Editing a nanobody against a coral Cx9C protein

The target is mitochondrial Cx9C motif-containing protein 4 from stony corals (Scleractinia), possibly just one domain of it.

Target sequence: MSGSKRLPCQKEACAIQKCLQEYSYQEDRCQDVIEAMKKCCFRNSAINTDLCLGFKKEFEQWKVANSEK

Starting nanobody: QVQLVESGGSLVQPGGSLRLSCAASGRTSSIASIGWFRQAPGKEREFVAAISWSDGATNYADSAKGRFTLSRDNTKNTVYLQMNSLKPDDTAVYYCAATNIFLLSGREDYYAYWGQGTQVTVSS

Folding the sequences together gives this model.
Amino acid sequence: MSGSKRLPCQKEACAIQKCLQEYSYQEDRCQDVIEAMKKCCFRNSAINTDLCLGFKKEFEQWKVANSEK
Amino acid sequence: QVQLVESGGSLVQPGGSLRLSCAASGRTSSIASIGWFRQAPGKEREFVAAISWSDGATNYADSAKGRFTLSRDNTKNTVYLQMNSLKPDDTAVYYCAATNIFLLSGREDYYAYWGQGTQVTVSS
Repeated sequence: MSGSKRLPCQKEACAIQKCLQEYSYQEDRCQDVIEAMKKCCFRNSAINTDLCLGFKKEFEQWKVANSEK
Repeated sequence: QVQLVESGGSLVQPGGSLRLSCAASGRTSSIASIGWFRQAPGKEREFVAAISWSDGATNYADSAKGRFTLSRDNTKNTVYLQMNSLKPDDTAVYYCAATNIFLLSGREDYYAYWGQGTQVTVSS
């Protein structure tokens, strides 16, 4: 597990697991790590990876909201 | 890719019990959590419960607490939803869903893989 590279957003996904275990699986107390995962997944190179598929709908909504910038 | 197949849906009397199964196949090693959702006729699909694949931790919706129990059998890649004290308003199609993110979420858009559903009907 000490390899020279990790899968996209795997570090962020592990942080979610750690947070949920610490706070008895209360997601509303883990929003900062969930948002960090979303930020990692909100990239065209990452969004279609297995870890990020659950954020795909939100990414499309985010892209529309930010396309005018 | 992950495939999910629900089974065990049936007609039961109020107060009865029923156990649903969700069998996973394919890339099951990537699954972090399994959730159960249900959709009654004319209503939005709603969260029932979720279970962690690795450590068995659970999250139950208020409507399920005290009556429903999730368990898993990782040797069969299967999750079970034991439903006790069933009421007519538990009538719905029950779906299992899988996410690769370690979340016990009630948000259905976090679940990438979905079964076809199994009908549960509670009536006298």

The starting design has no reliably predicted way of sitting on the target. Nothing here is measured in an experiment: all structures and binding effects are computed. Each variant is compared with the parent sequence, the best design up to that point. Residues are numbered sequentially along each chain, not by an antibody scheme, and belong to the nanobody unless marked as the target's.

1. A57Y with F102L is predicted to strengthen binding. A defined complex appears, in which Y57 in CDR2 rests against target Y25 and hydrogen-bonds to the backbone of target S24. L102 in CDR3 lies against target Q17 and Y25. Both loops thus meet the same exposed ring, though neither edit can take sole credit. Both enter the parent sequence.

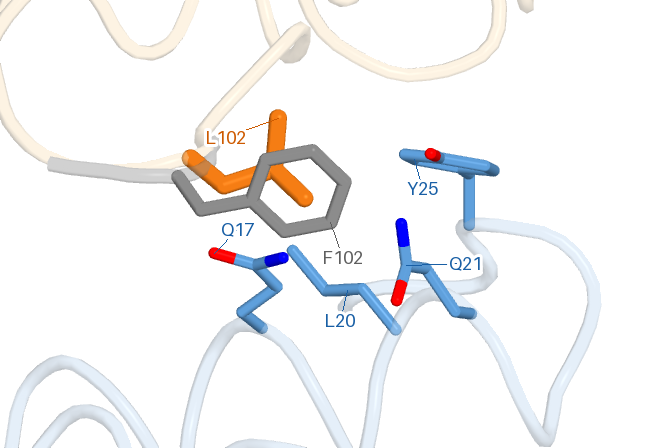
F102L beside target Q17, L20, Q21 and Y25, with the old side chain gray, the new one orange and target residues blue. Only one of the repeated predictions is pictured each time, with dashes for its possible hydrogen bonds; the description keeps to bonds found in a majority of the models.

2. For Y57S with L102P, the model expects binding to hold about level. S57 still touches target Y25 but loses the bond to target S24, and P102 trades target Y25 for A13 and I16. S105 loses a backbone hydrogen bond to target E27, while N100 gains contact with target D50 and L51, and I101 with target G54. Gains and losses may cancel. The parent sequence stays.

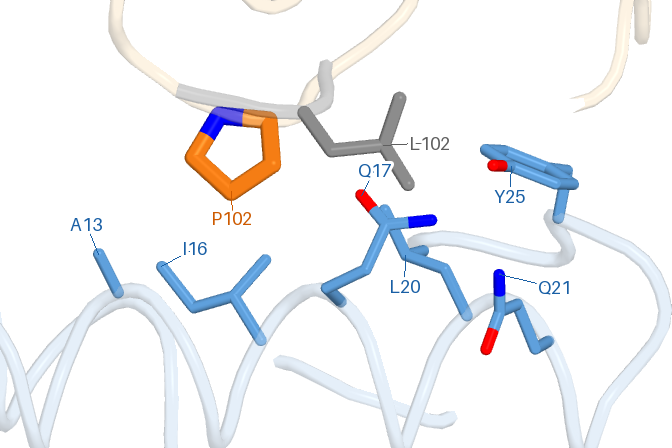
L102P with target A13, I16, Q17, L20, Q21 and Y25.

3. What happens to predicted binding with Y57F and L102D is that it drops sharply. The model can no longer place the nanobody reliably. F57 lacks the hydroxyl available for bonding to target S24, and D102 puts a charge where leucine lay against target Q17 and Y25, which is probably costly. Neither edit is kept.

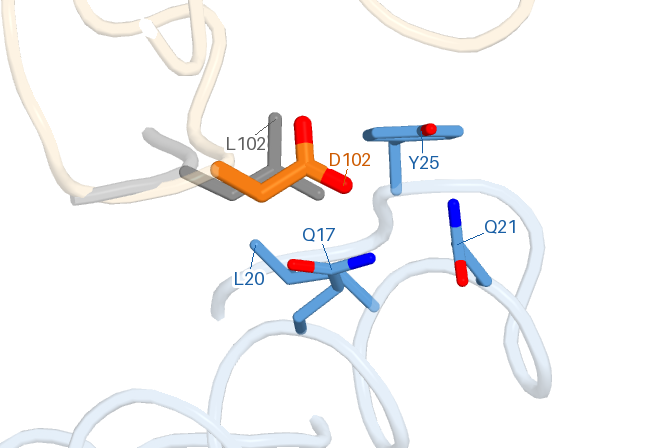
L102D, overlaid on the parent's pose, with target Q17, L20, Q21 and Y25.

4. Relative to the parent sequence, T99I seems to favor complex formation in the model. Neither side chain at this CDR3 position touches the target consistently, and S105 loses its backbone bond to target E27, so the contacts do not explain the gain. The more hydrophobic isoleucine may help support the loop. T99I is carried forward.

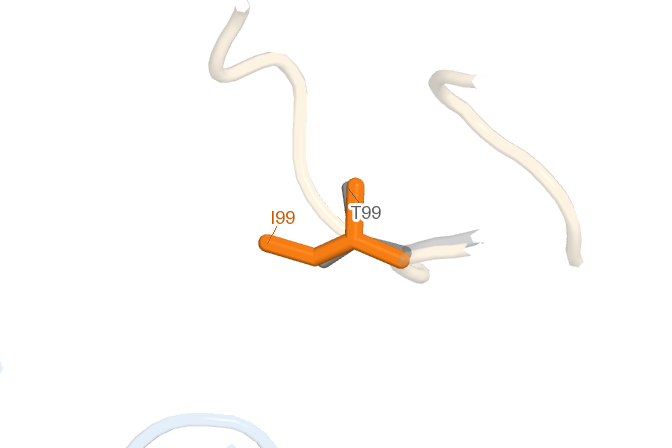
T99I, with no target residue near enough to draw.

5. The binder with S52V, Y57W, L102R and R107K is predicted to underperform the parent sequence by a wide margin. V52 makes fuller contact with target Y25, but W57 lies against target S24 and Y25 without the hydrogen bond, and R102 keeps only target Q17. K107 leaves the interface, giving up a salt bridge to target E58 along with an unfavorable closeness to target K38. A new salt bridge from D109 to target K57 and the restored S105 bond apparently cannot compensate. The variant is dropped.

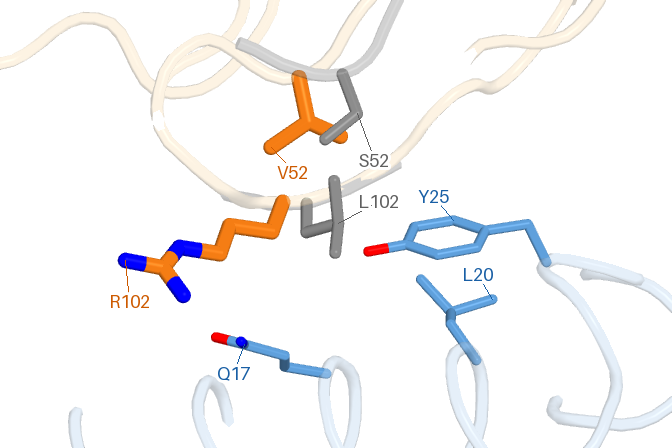
L102R and S52V with target Q17, L20 and Y25.

6. R27N with S52L greatly weakens predicted binding. Position 27 in CDR1 only grazes target D50 either way, although the edit removes a positive charge near that acid. L52 presses on target Y25, which serine merely brushed, and L102 loses its contact with the ring. A larger residue at 52 may crowd this spot. The parent sequence stands.

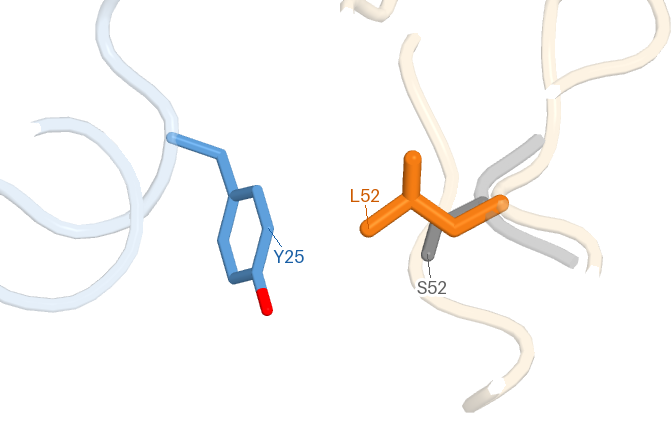
S52L beside target Y25.

7. For S30Y, W53L, S105T and G106A together, the model expects binding to rise. Y30 reaches from CDR1 to target L7 and D50, where serine made no lasting contact. L53 and A106 stay off the target, and T105 only skims target E27, like their predecessors. Elsewhere, S52 gains a hydrogen bond to target Y25, D55 settles against that ring, and Y110 gains a bond to target E58 while losing snug contact with target K38. Credit cannot be divided, and all four edits join the parent sequence.

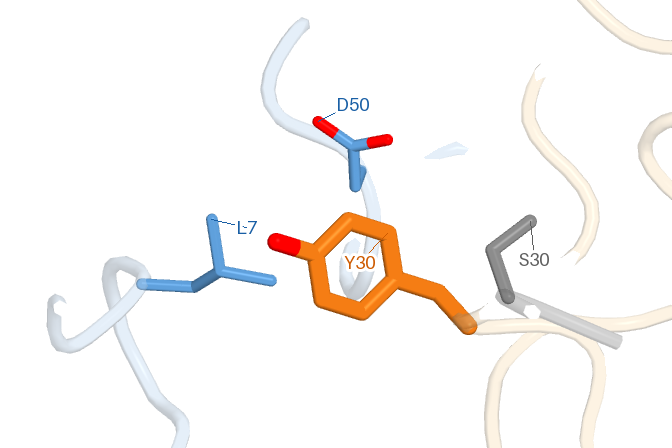
S30Y with target L7 and D50.

8. With Y110F, predicted binding goes down. The CDR3 ring still lies against target F55, but without its hydroxyl it cannot hydrogen-bond to target K38 and E58. R107 also loses its salt bridge to target E58 and its proximity to target K38. Tyrosine seems to suit this site by serving both its aromatic and its charged residues, and Y110 is retained.

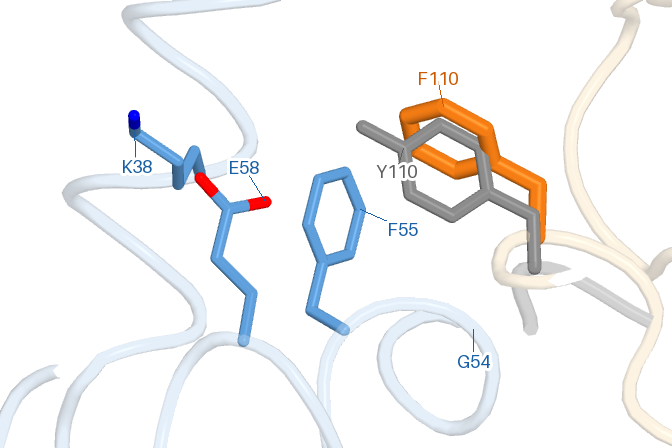
Y110F with target K38, G54, F55 and E58.

9. Relative to the parent sequence, Y30R seems to leave modelled complex formation about unaffected. Arginine keeps the contact with target L7 and forms a salt bridge with target D50 in place of the ring's contact. Either long side chain appears able to span this nonpolar and acidic pair. Y30 stays.

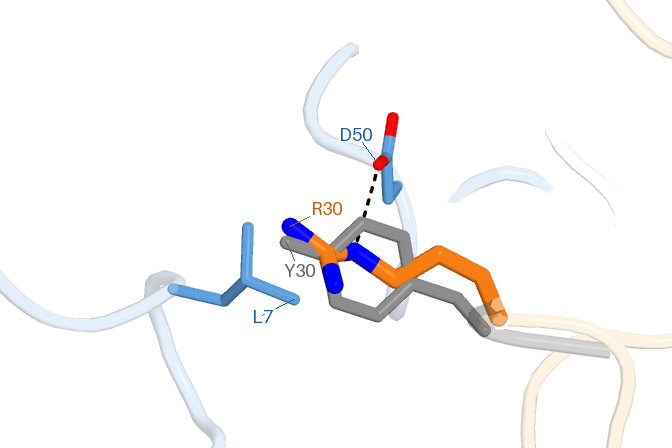
Y30R with target L7 and D50.

10. The binder with S54H, D55A, Y57F and L103R is expected to fall far short of the parent sequence. No dependable complex emerges. The edits remove the S54 side chain, which bonds to target Q21, and that of D55, which bonds to target Q21 and Y25. They also take the hydroxyl from Y57 and put a charge where L103 meets hydrophobic target I34. Several of these could hurt, and none is kept.

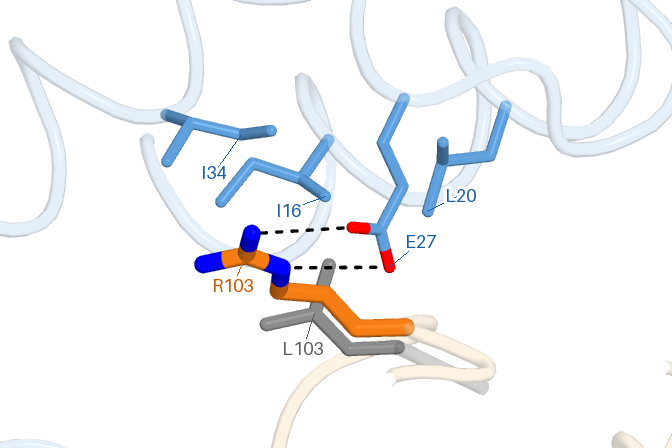
L103R with target I16, L20, E27 and I34.

11. S52F with D109Y severely weakens binding in the prediction. The nanobody's placement becomes uncertain. Phenylalanine cannot make serine's hydrogen bond to target Y25, and tyrosine removes a negative charge beside target K57. All three enlargements at 52 have now fared badly, which suggests limited room, though each came with other edits. The parent sequence is unchanged.

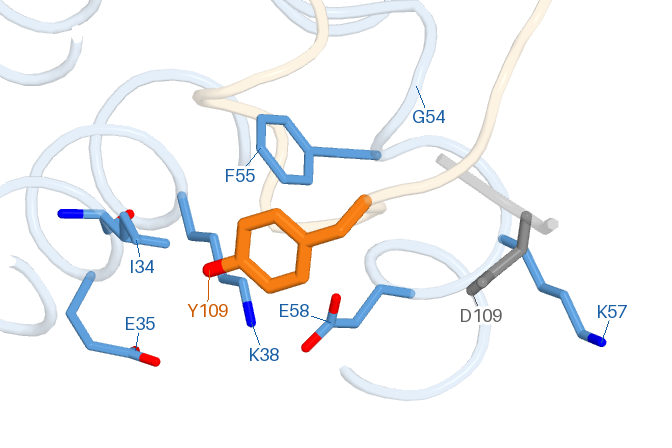
D109Y, overlaid on the parent's pose, with target I34, E35, K38, G54, F55, K57 and E58.

12. For Y57F alone, the model expects binding to stay about the same. Both rings rest on target Y25, and L103 adds a contact with target E27. In this parent Y57 no longer bonds to target S24, so its hydroxyl appears dispensable. That points toward the accompanying edits as the trouble in variant 10 and, less surely, variant 3. Y57 remains.

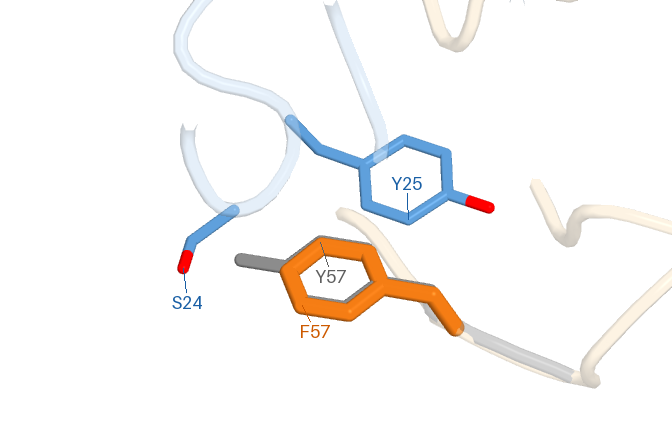
Y57F with target S24 and Y25.

13. What happens to computed binding with L102R and L104T is that it falls. R102 touches target Q17 but not Y25. T104 gives up leucine's contact with target Y25 and its backbone bond to target E27, and S52 and D55 also loosen their hold on the ring. L103 gains target I16 and E27, and T105 bonds to target E27 through its backbone, but uncovering target Y25 probably costs more. Both leucines stay.

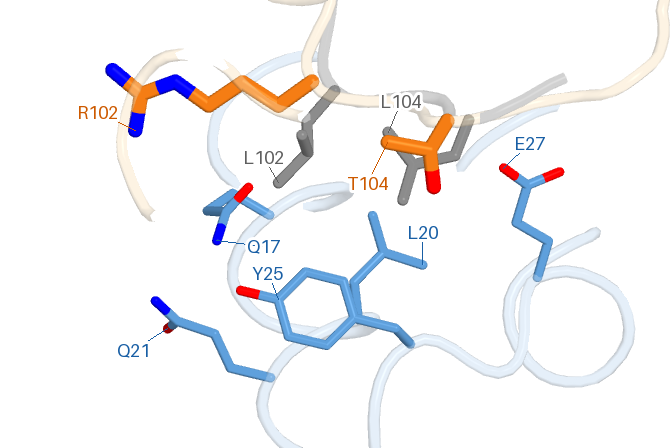
L102R and L104T with target Q17, L20, Q21, Y25 and E27.

14. Relative to the parent sequence, D55P, Y57P, L103V and L104W together seem to strongly disfavor complex formation in the model. No clear binding arrangement is found. Three of the replaced residues touched target Y25, and the fourth touched target I34. Two prolines may distort CDR2, while valine shortens one CDR3 contact and tryptophan may overfill another. The variant is discarded.

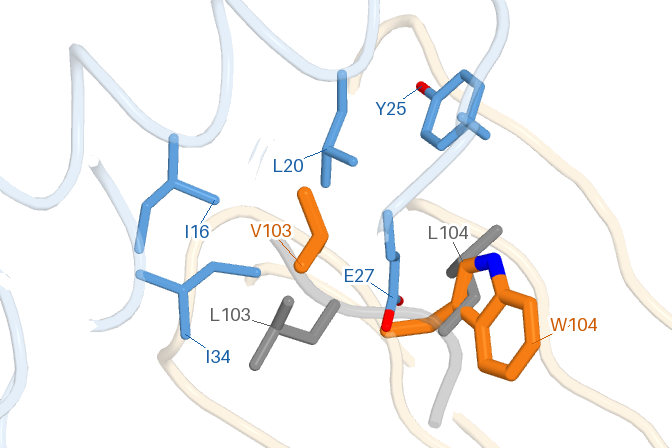
L103V and L104W, overlaid on the parent's pose, with target I16, L20, Y25, E27 and I34.

15. The binder with D55G and L102F is predicted to underperform the parent sequence. F102 adds target L20 to the Q17 and Y25 that leucine touched, and L103 reaches target E27. G55, however, loses aspartate's hydrogen bonds to target Q21 and Y25, and both S52 and L104 come away from target Y25. Extra nonpolar contact apparently does not make up for that network. Neither edit is adopted.

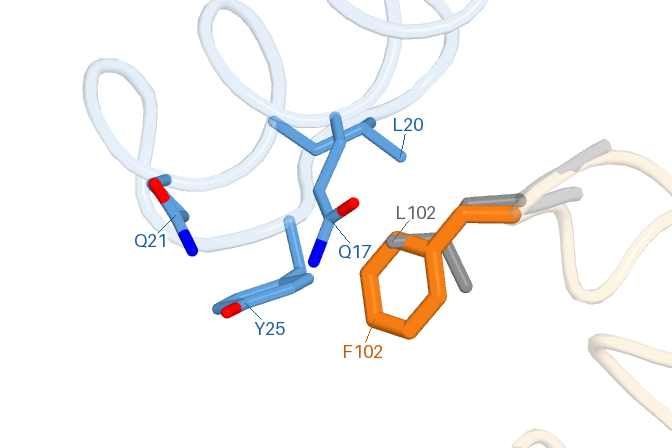
L102F with target Q17, L20, Q21 and Y25.

16. Y57L greatly weakens predicted binding. Leucine still touches target Y25, so the contacts do not account for the drop. A flat ring may fit better than a branched side chain, but serine was tolerated alongside L102P in variant 2, so a ring is not always required. Y57 is kept.

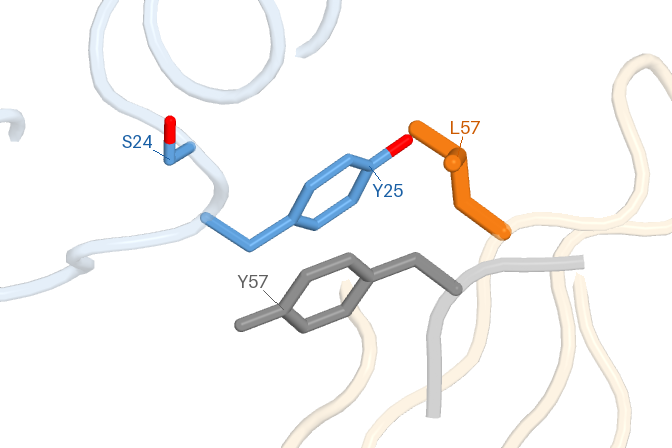
Y57L with target S24 and Y25.

17. For D55Y, I101W, Y110E and A112F, the model expects binding to fall steeply. It finds no convincing placement. Bulky rings replace the hydrogen-bonding D55, the I101 that meets target L51 and F55, and the small A112 beside target L53. E110 removes the ring from target F55 and brings an acid near target E58. Crowding and repulsion are both plausible, and the parent sequence stays.

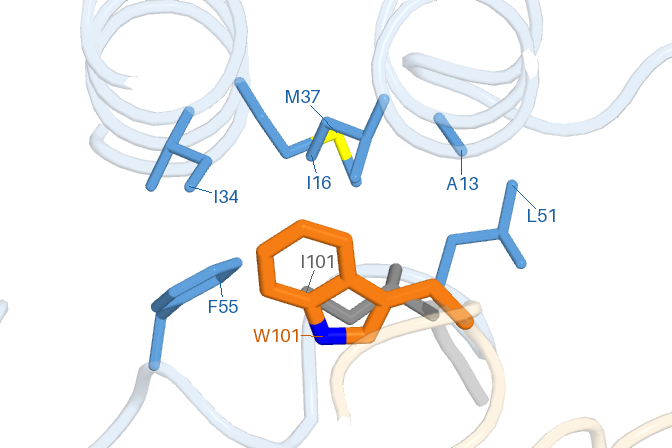
I101W, overlaid on the parent's pose, with target A13, I16, I34, M37, L51 and F55.

18. With S33A and I101V, predicted binding goes up. Position 33 in CDR1 makes no lasting target contact before or after. V101 keeps target F55 and exchanges target L51 for I16. The shorter side chain may sit more comfortably in this hydrophobic patch, though A33 could be helping indirectly. Both edits pass into the parent sequence.

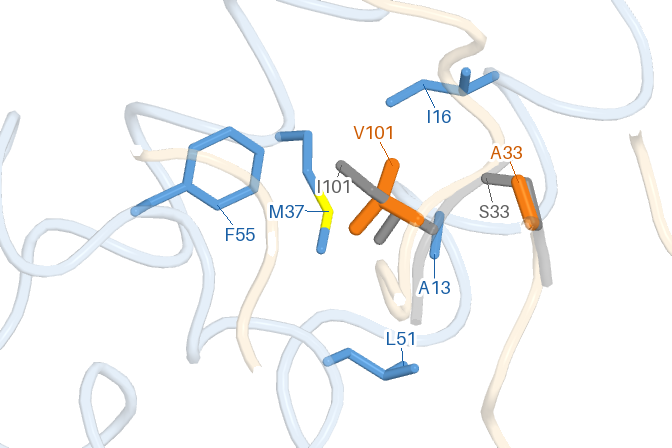
I101V and S33A with target A13, I16, M37, L51 and F55.

19. Relative to the parent sequence, Y57L, L102A, R107N and D109A together seem to make the modelled complex far less favorable. The nanobody no longer has a well-defined position. Y57L was already costly alone, A102 offers little to target Q17 and Y25, and A109 removes the acid beside target K57. Any relief from taking the positive charge of R107 away from target K38 is evidently insufficient. These edits are left out.

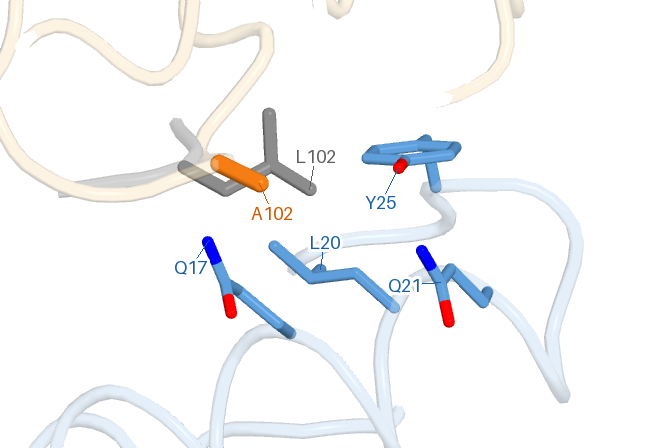
L102A with target Q17, L20, Q21 and Y25.

The best design overall is variant 18, which carries S30Y, S33A, W53L, A57Y, T99I, I101V, F102L, S105T and G106A. It is predicted to bind far better than the start, with a confidently modelled interface.

Final nanobody: QVQLVESGGSLVQPGGSLRLSCAASGRTSYIAAIGWFRQAPGKEREFVAAISLSDGYTNYADSAKGRFTLSRDNTKNTVYLQMNSLKPDDTAVYYCAAINVLLLTAREDYYAYWGQGTQVTVSS

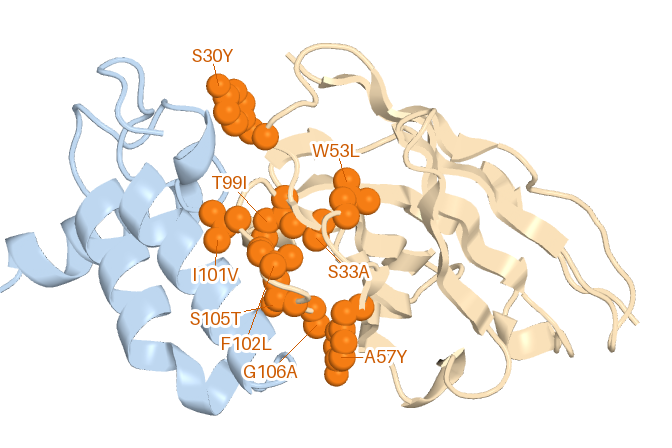
The final complex, with the target pale blue, the nanobody pale orange and side chains that differ from the start as orange spheres.

The predictions favor a binder that surrounds target Y25 from two loops. CDR2 supplies a small polar S52 and an acidic D55 that hydrogen-bond to it, with tyrosine or phenylalanine at 57 resting against it, while S54 and D55 bond to target Q21. CDR3 closes in with the medium-sized hydrophobic L102 and L104, the latter also bonding through its backbone to target E27.

Along the rest of CDR3, the favored design sets compact nonpolar side chains against hydrophobic ones: V101 against target I16 and F55, L103 against target I34, and A112, joined by Y113, against target L53. I99 helps without touching the target. Position 110 does better with tyrosine than phenylalanine, bonding to target K38 and E58 while covering target F55, and D109 lies beside target K57. At target D50, R27 forms a salt bridge, N100 bonds to the backbone, and position 30 accepts tyrosine or arginine.

The clearest edits to avoid, as computed, are leucine at 57 and loss of the hydroxyl at 110. Because they were tested only in combination, there is less certain evidence against enlarging 52, replacing D55, charging 102 or 103, and placing tryptophan at 101 or 104.